User: An arginine on a target helix meets aromatic, aliphatic and acidic side chains of my nanobody all at once. The target is an acyl dehydratase from Actinoplanes, possibly just one domain of it.

Target sequence: MSLVREQKIELPDMIAYAGATWDWHKLHYDADYLRERGLDRPVVDGQVFGAYLAIALREWFGPDAVITALSFRFKSLVFAGETIRCVGTVVREEAGTVDVDLRVEVVEGGRIAVAPASATLTLP

Starting nanobody: QLQLVESGGGLVQAGGSMRLSCAASGTFDGFFAGWHRQAPGKQRELVAKIVDGEATVDDSVKGRFTISRDNTKNTVYLQMNSLKVEDTAVYYCAALTYRRRLRDYWGQGTQVTVSS

The two are predicted to dock like this:
Amino acid sequence: MSLVREQKIELPDMIAYAGATWDWHKLHYDADYLRERGLDRPVVDGQVFGAYLAIALREWFGPDAVITALSFRFKSLVFAGETIRCVGTVVREEAGTVDVDLRVEVVEGGRIAVAPASATLTLP
Amino acid sequence: QLQLVESGGGLVQAGGSMRLSCAASGTFDGFFAGWHRQAPGKQRELVAKIVDGEATVDDSVKGRFTISRDNTKNTVYLQMNSLKVEDTAVYYCAALTYRRRLRDYWGQGTQVTVSS
């Protein structure tokens, strides 16, 4: 059974991330800049998907699970107001170590935002 | 660090055709490529774009302009048909890439002049 976590990404979430990482590129927030490029909504920072995947993994495996590896490849733009779906599949579980294949889907339009992605966790 | 170089501009009579090319110095990752234009005294405006592989054009050039991509040459094209005097502008190629952060790049522009 696949592990699934959905989250709608709103502009306040994106601003909080920009403040935390000090990444203020105008593509993430500036309406005039976006209009010039023909984009209707701010573009979500691709690095934020690492944080969303980590949140999903901790919800699925518990707060005491330790993420020892996490990798992901950004494939598609995601815009403010869109809903992402983090999807996980356990592909190996052995001696307290779990390997998980991951992806991030965008619900609107049915596209893949992040793939391939994977994580390794150590369970308590 | 990505460089975009436009070519193919010049003088053309109204009703004519022209193809612009935008060559990239490195591999596009495919998120966004677009053509913009700026006429004298006007703001730069989007003419055509490819977003995640889907091509669209501005309503003002619908049916006349087509954007396409050749990933083997890291090149984006703008085919312009049935050109009008009001299409006269400097045409700019733009792209978005993702490495560690999302970054945008613009070319230096190529002049297109449509004479009556």

How should I read comparisons between its variants?

Reply: Every structure and effect on binding here is computed, so treat it as a plausible estimate and not a measurement. Each step mutates the nanobody and is compared with the reference, the best design so far. Numbering runs sequentially along each chain, without an antibody scheme.

User: What does Ala95Lys do, at the base of CDR3?

Reply: It ranks lower, so alanine stays. Ala95 only grazes the target's Arg37, and with lysine the nanobody has no reliable predicted placement. A long, positive side chain may be unwelcome beside that arginine, but there are no new contacts to check this against.

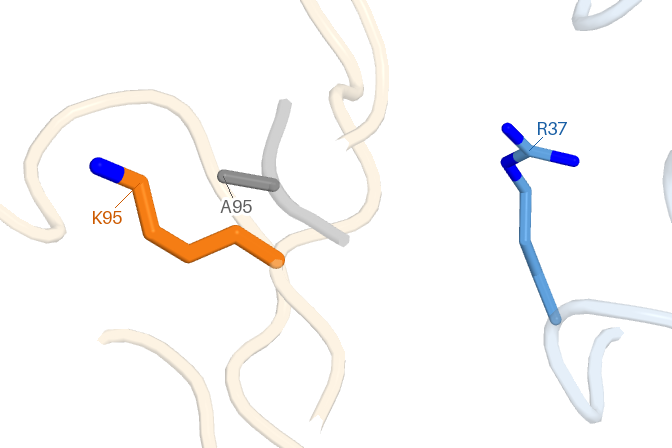
Ala95Lys beside target Arg37, with the old side chain gray, the new one orange and the target's residues blue. Here and below, any dashes link polar atoms that lie close in one sampled model; the text goes by what most predictions agree on, which may be fewer bonds.

User: And Leu102Ile, further along CDR3?

Reply: It ranks about level, and leucine is kept. Leu102 rests against the target's Leu27, His28 and Val43, whereas isoleucine meets its Phe74. One hydrophobic contact seems to substitute for another.

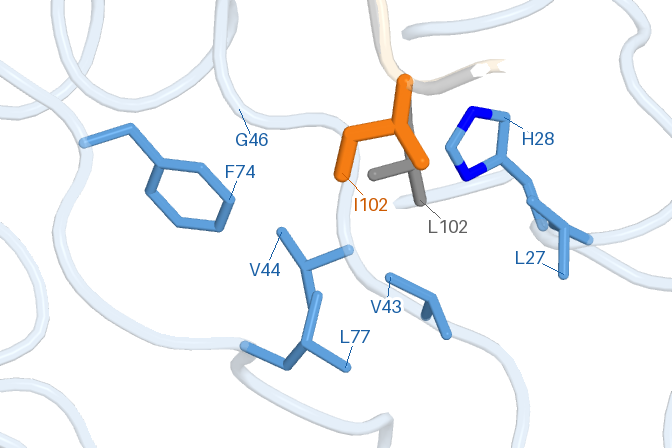
Leu102Ile among target residues including Leu27, His28, Val43 and Phe74.

User: What about Asp52Asn in CDR2?

Reply: It ranks far higher and becomes the reference. Both side chains lie against target Ser76 and hydrogen-bond to the backbone of target Leu77, but asparagine also packs against that leucine. The binder's Tyr98 gains packing and a hydrogen bond with target Asp45. A neutral amide probably keeps the backbone bond without the cost of partly burying a charge.

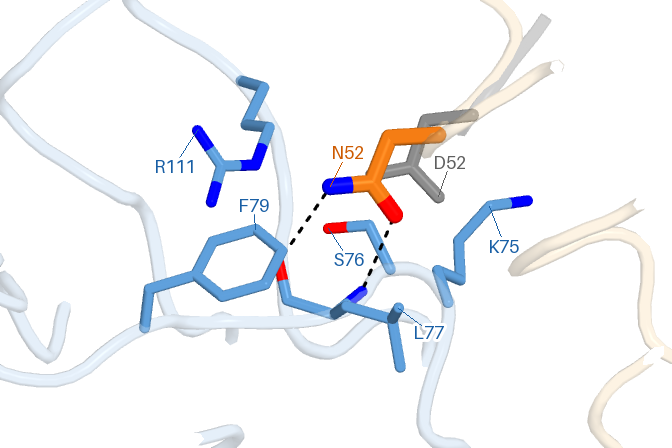
Asp52Asn with target Lys75, Ser76, Leu77, Phe79 and Arg111.

User: How does Arg101Lys in CDR3 fare?

Reply: The ranking hardly moves, so arginine remains. Arg101 forms a salt bridge with target Asp23 and bonds to the backbone of target Trp22. Lysine only brushes Asp23, while binder Leu102 picks up target His25. The arginine's contacts appear to matter less than they suggest.

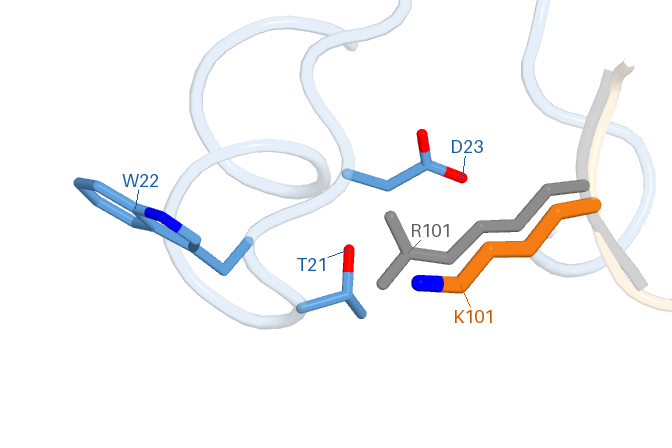
Arg101Lys near target Thr21, Trp22 and Asp23.

User: What happens with Phe32Tyr in CDR1?

Reply: This is a better predicted binder, and the new reference. The ring still lies against the target's Arg37 and Leu39, and now also hydrogen-bonds to the Arg37 backbone. The added hydroxyl plausibly outweighs two losses: binder Lys49 trades its bond to the backbone of target Gly38 for simple packing, and binder Trp106 leaves Arg37.

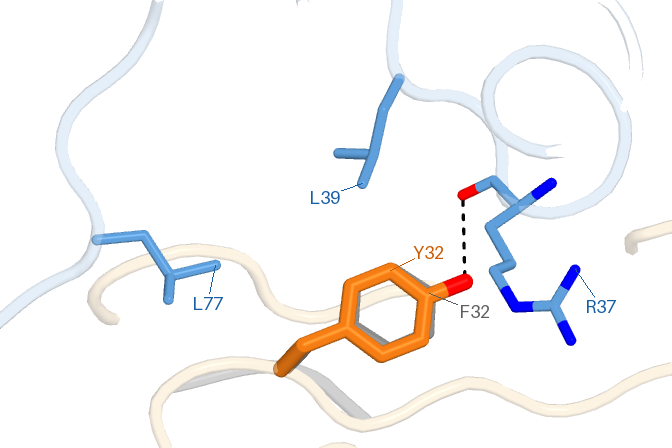
Phe32Tyr with target Arg37, Leu39 and Leu77.

User: And Leu96Ile in CDR3?

Reply: It makes no real difference to the rank and is not adopted. Either isomer covers target Leu27, so branching seems unimportant here. Binder Tyr98 loses its packing with target Asp45, and the backbone of binder Arg99 its bond to target Gln47, at no evident cost.

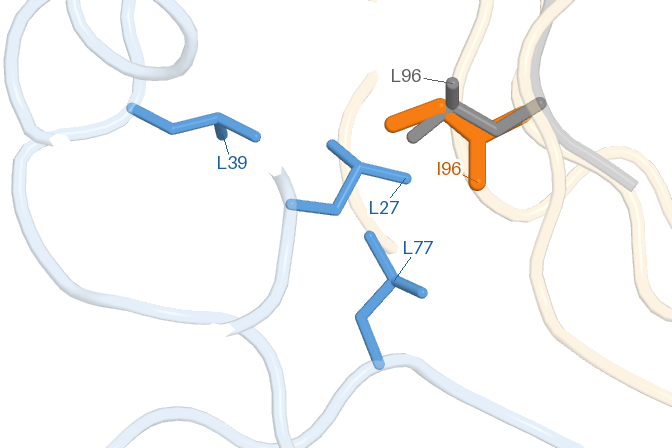
Leu96Ile with target Leu27, Leu39 and Leu77.

User: What does Asp104Ile do, near the end of CDR3?

Reply: It gives a poorer predicted binder and is dropped. Asp104 hydrogen-bonds to target Tyr33 and forms a salt bridge with target Arg37. Isoleucine can do neither and only skims them, which suggests that this spot favors a carboxylate. Binder Tyr98 also loses contacts with the target's Asp45 and Gly46.

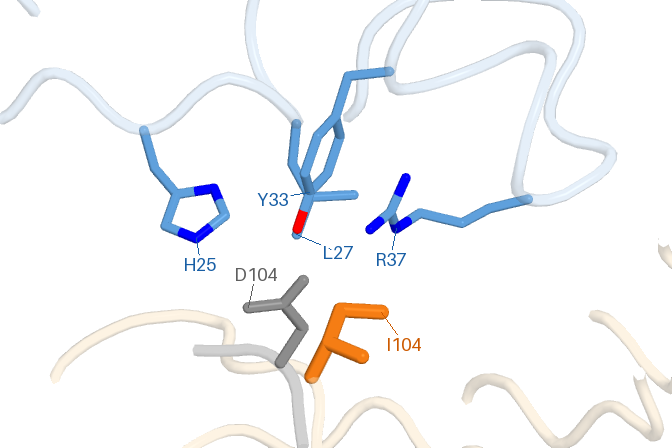
Asp104Ile with target His25, Leu27, Tyr33 and Arg37.

User: How about Phe31His/Tyr98Phe/Arg101Lys/Arg103Ile together?

Reply: The set ranks lower, so the reference stands. In CDR1, His31 bonds to the backbone of target Lys75 but loses target Ser76. Phe98 keeps most of the tyrosine's packing without its hydrogen bonds to the target's Asp45, Gly46 and Gln47. Lys101 scarcely reaches target Asp23, and Ile103 gives up a faint contact with target His25. No single mutation can be blamed.

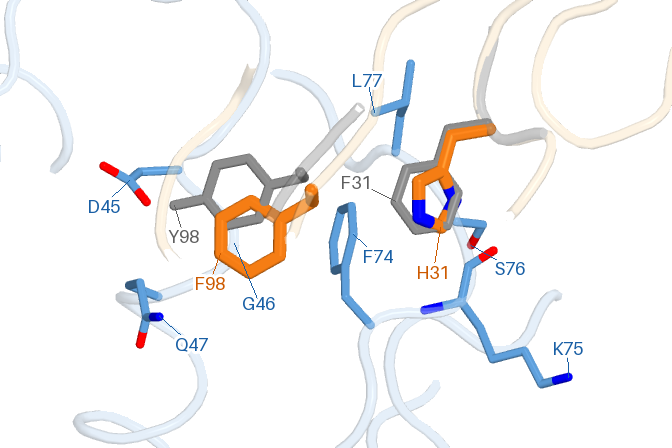
Tyr98Phe and Phe31His with target Asp45 to Gln47 and Phe74 to Leu77.

User: And Tyr98Gly/Arg99Leu/Arg100Gly/Arg103Gln, all in CDR3?

Reply: That ranks on a par with the reference, which stays. Tyr98's packing and hydrogen bonds disappear, as does Arg99's backbone bond to target Gln47. Positions 98 to 100 make only glancing contacts around the target's Gln47 and Phe74, and Gln103 has no lasting partner. The contacts do not explain why so much can go without a penalty.

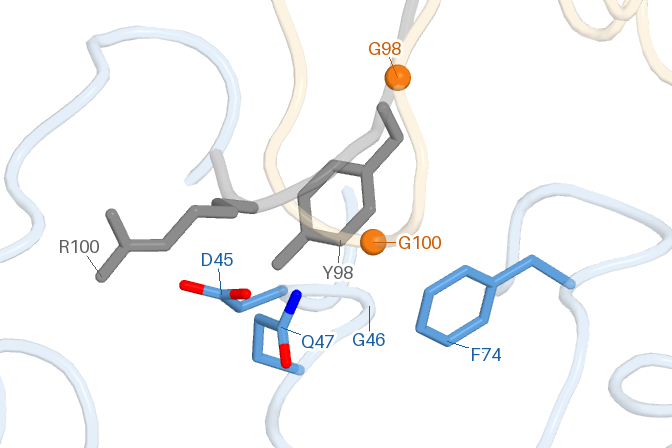
Tyr98Gly and Arg100Gly with target Asp45, Gly46, Gln47 and Phe74.

User: What does Arg100Gly do alone?

Reply: The rank is essentially unchanged, and so is the reference. Arg100 hardly meets target Gln47, while glycine bonds to it through its backbone. Binder Arg99 loses its own bond to Gln47, and binder Tyr98 its bond to target Asp45, so gains and losses may cancel.

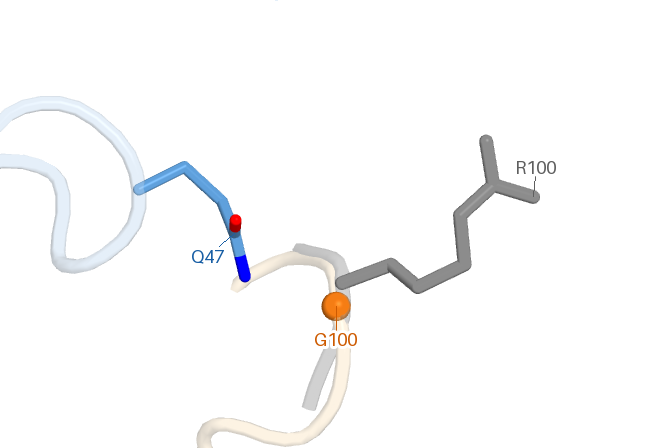
Arg100Gly beside target Gln47.

User: What about Asn52Pro/Tyr98Ala/Arg100Tyr/Asp104Ser?

Reply: It ranks far lower and is discarded. No dependable complex is predicted, so only the old contacts offer clues. Proline lacks the amide that suits the backbone of target Leu77, and serine cannot form a salt bridge with target Arg37. Both are plausible causes, but this step cannot separate them from the mutations at 98 and 100.

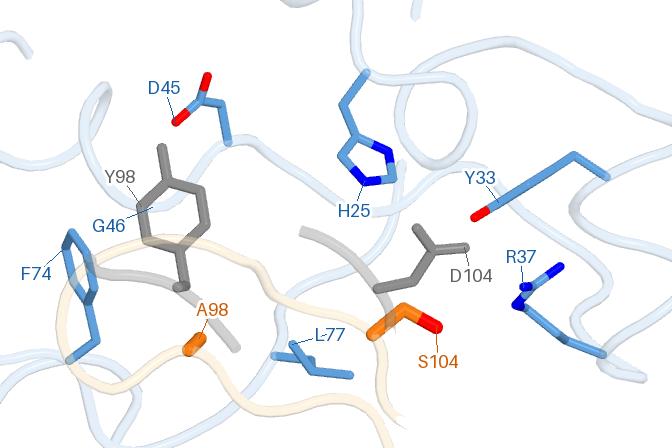
Tyr98Ala and Asp104Ser with target residues including Tyr33, Arg37, Asp45 and Phe74.

User: And Asn52Gly by itself?

Reply: It is a far poorer predicted binder, so asparagine stays. Glycine loses the packing against the target's Ser76 and Leu77 and the bond to the Leu77 backbone. Neighboring binder Val51 also comes away from the target's Leu39 and Phe79. Asn52 probably helps seat this part of CDR2, which a flexible glycine cannot do.

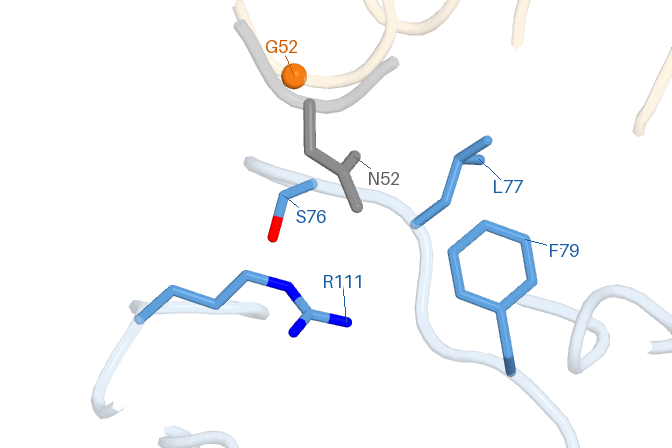
Asn52Gly with target Ser76, Leu77, Phe79 and Arg111.

User: How does Arg101Lys fare now that the binder carries Tyr32?

Reply: It again ranks about the same and is left out. Lysine keeps the packing against target Asp23 but lacks arginine's bond to the backbone of target Thr21, which thus looks dispensable.

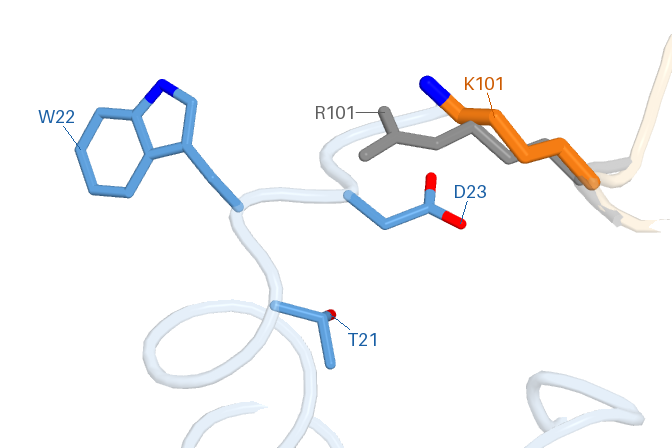
Arg101Lys with target Thr21, Trp22 and Asp23.

User: What comes of Leu96Ile/Arg99Leu/Arg100Gly/Arg103Tyr?

Reply: It roughly ties with the reference and does not replace it. Ile96 still covers target Leu27, the backbone bond to target Gln47 passes from position 99 to Gly100, and Tyr103 touches target His25 as lightly as arginine does. Binder Tyr98 loses its bonds to the target's Asp45 and Gly46. These three arginine side chains seem to contribute little.

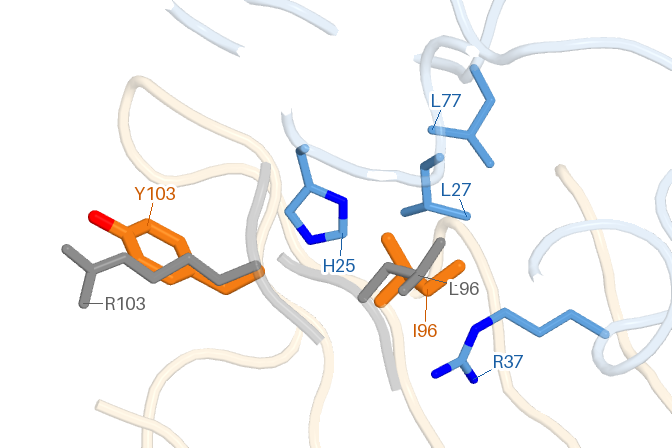
Leu96Ile and Arg103Tyr with target His25, Leu27, Arg37 and Leu77.

User: And Phe31Gln/Leu96Ile/Arg100Gly/Asp104Glu?

Reply: This ranks higher, and all four mutations enter the reference. Gln31 still lies along the target's Lys75, Ser76 and Leu77, and replaces ring packing against target Phe74 with a bond to its backbone. Glu104 keeps the salt bridge to target Arg37 and the bond to target Tyr33, and its longer chain also packs against that tyrosine. Ile96 stays on target Leu27, and Gly100 makes only light contact. Binder Tyr98 exchanges its bonds to the target's Asp45 and Gly46 for contacts with Val44 and Leu77.

Since the mutations at 96 and 100 are each neutral alone, Gln31 and Glu104 are the likelier contributors, though neither is isolated.

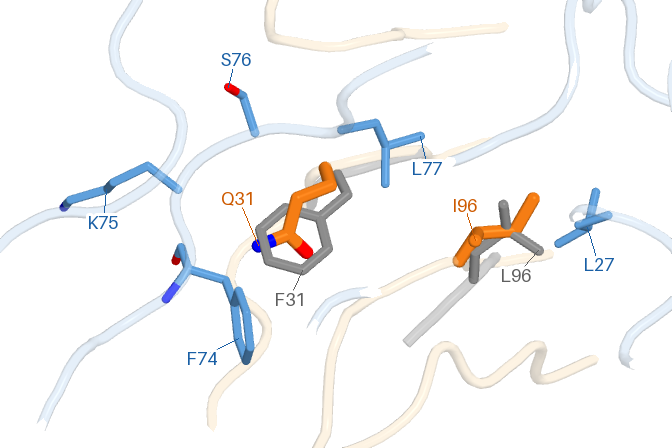
Phe31Gln and Leu96Ile with target Leu27 and Phe74 to Leu77.

User: What does Tyr98Met do in this background?

Reply: It ranks about equal, so tyrosine is retained. Methionine keeps the packing against the target's Gly46 and Phe74, but loses its Leu77 and the bond to its Val44 backbone. Neither the ring nor the hydroxyl appears essential.

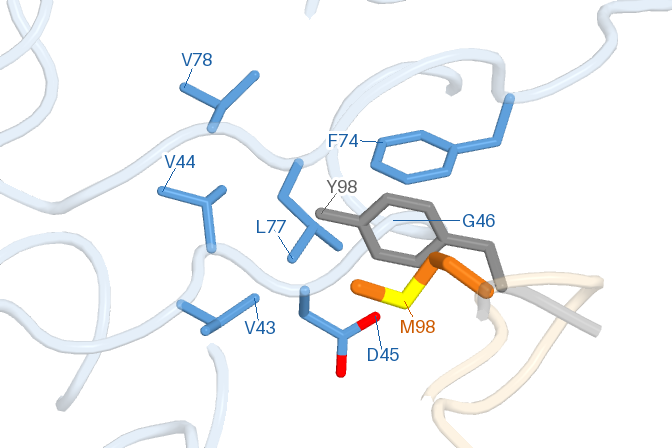
Tyr98Met with target residues including Val44, Gly46, Phe74 and Leu77.

User: And Arg101Trp?

Reply: There is no clear change in rank, and arginine stays. Tryptophan gives up the salt bridge with target Asp23 and the bonds to the backbones of target Thr21 and Trp22. It spreads instead over the target's Thr21, Asp23, Asp45 and Gln47, so broad packing may compensate for the polar contacts.

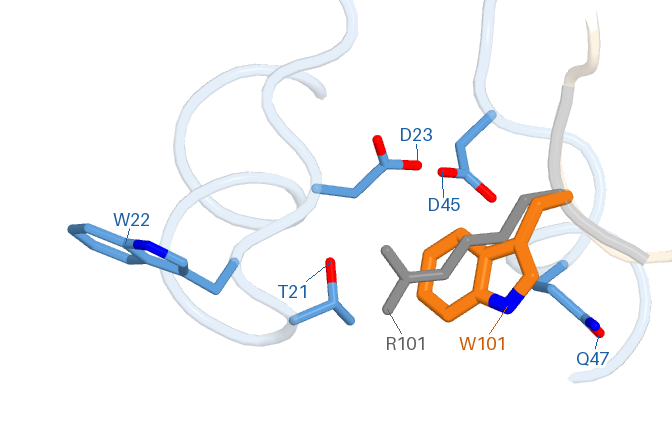
Arg101Trp with target Thr21, Trp22, Asp23, Asp45 and Gln47.

User: What about Gly30Ile/Thr97Val/Arg99Ile/Arg103Gln?

Reply: It ranks alongside the reference and is not carried forward. None of these CDR1 and CDR3 positions holds the target steadily before or after, though Gln103 brushes target His25. Contacts shift at binder positions 31, 98, 101 and 102 with no apparent net effect.

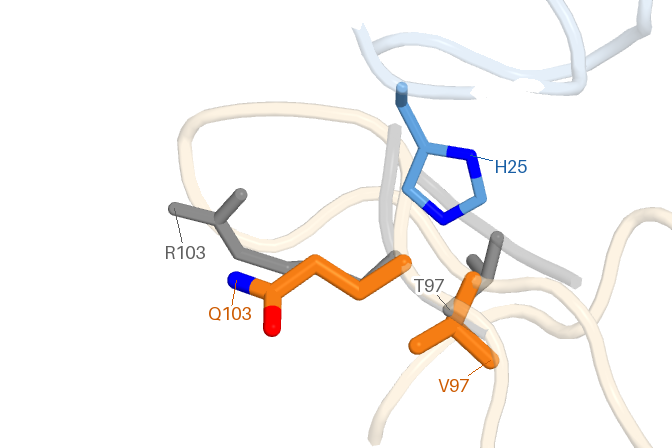
Arg103Gln and Thr97Val with target His25.

User: Which design is best overall?

Reply: The one carrying Phe31Gln/Phe32Tyr/Asp52Asn/Leu96Ile/Arg100Gly/Asp104Glu. It ranks far higher than the start, and its interface is predicted with confidence.

Its sequence: QLQLVESGGGLVQAGGSMRLSCAASGTFDGQYAGWHRQAPGKQRELVAKIVNGEATVDDSVKGRFTISRDNTKNTVYLQMNSLKVEDTAVYYCAAITYRGRLREYWGQGTQVTVSS

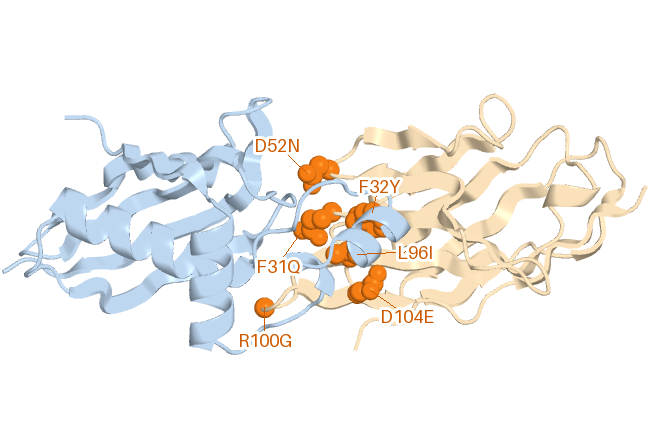
The whole final complex, with the target pale blue, the binder pale orange and the side chains that differ from the start as orange spheres.

User: So what does this target want from a binder?

Reply: The predictions most clearly favor asparagine at binder position 52, a neutral amide that packs against target Leu77 and bonds to its backbone. Around target Arg37, they favor tyrosine at 32, for packing plus a backbone hydrogen bond, and an acid at 104 that pairs with the arginine and bonds to target Tyr33. Glutamate there and glutamine at 31 are supported only as part of a combination.

Aliphatic side chains at 96 and 102 cover the target's hydrophobic surface, with leucine and isoleucine ranking alike. Positions 98 to 101 and 103 tolerate varied side chains, despite the many modelled contacts of Tyr98 and Arg101.

For predicted binding, avoid aspartate or glycine at 52, a hydrophobic residue such as isoleucine in place of the acid at 104, and lysine at 95, next to the target's Arg37.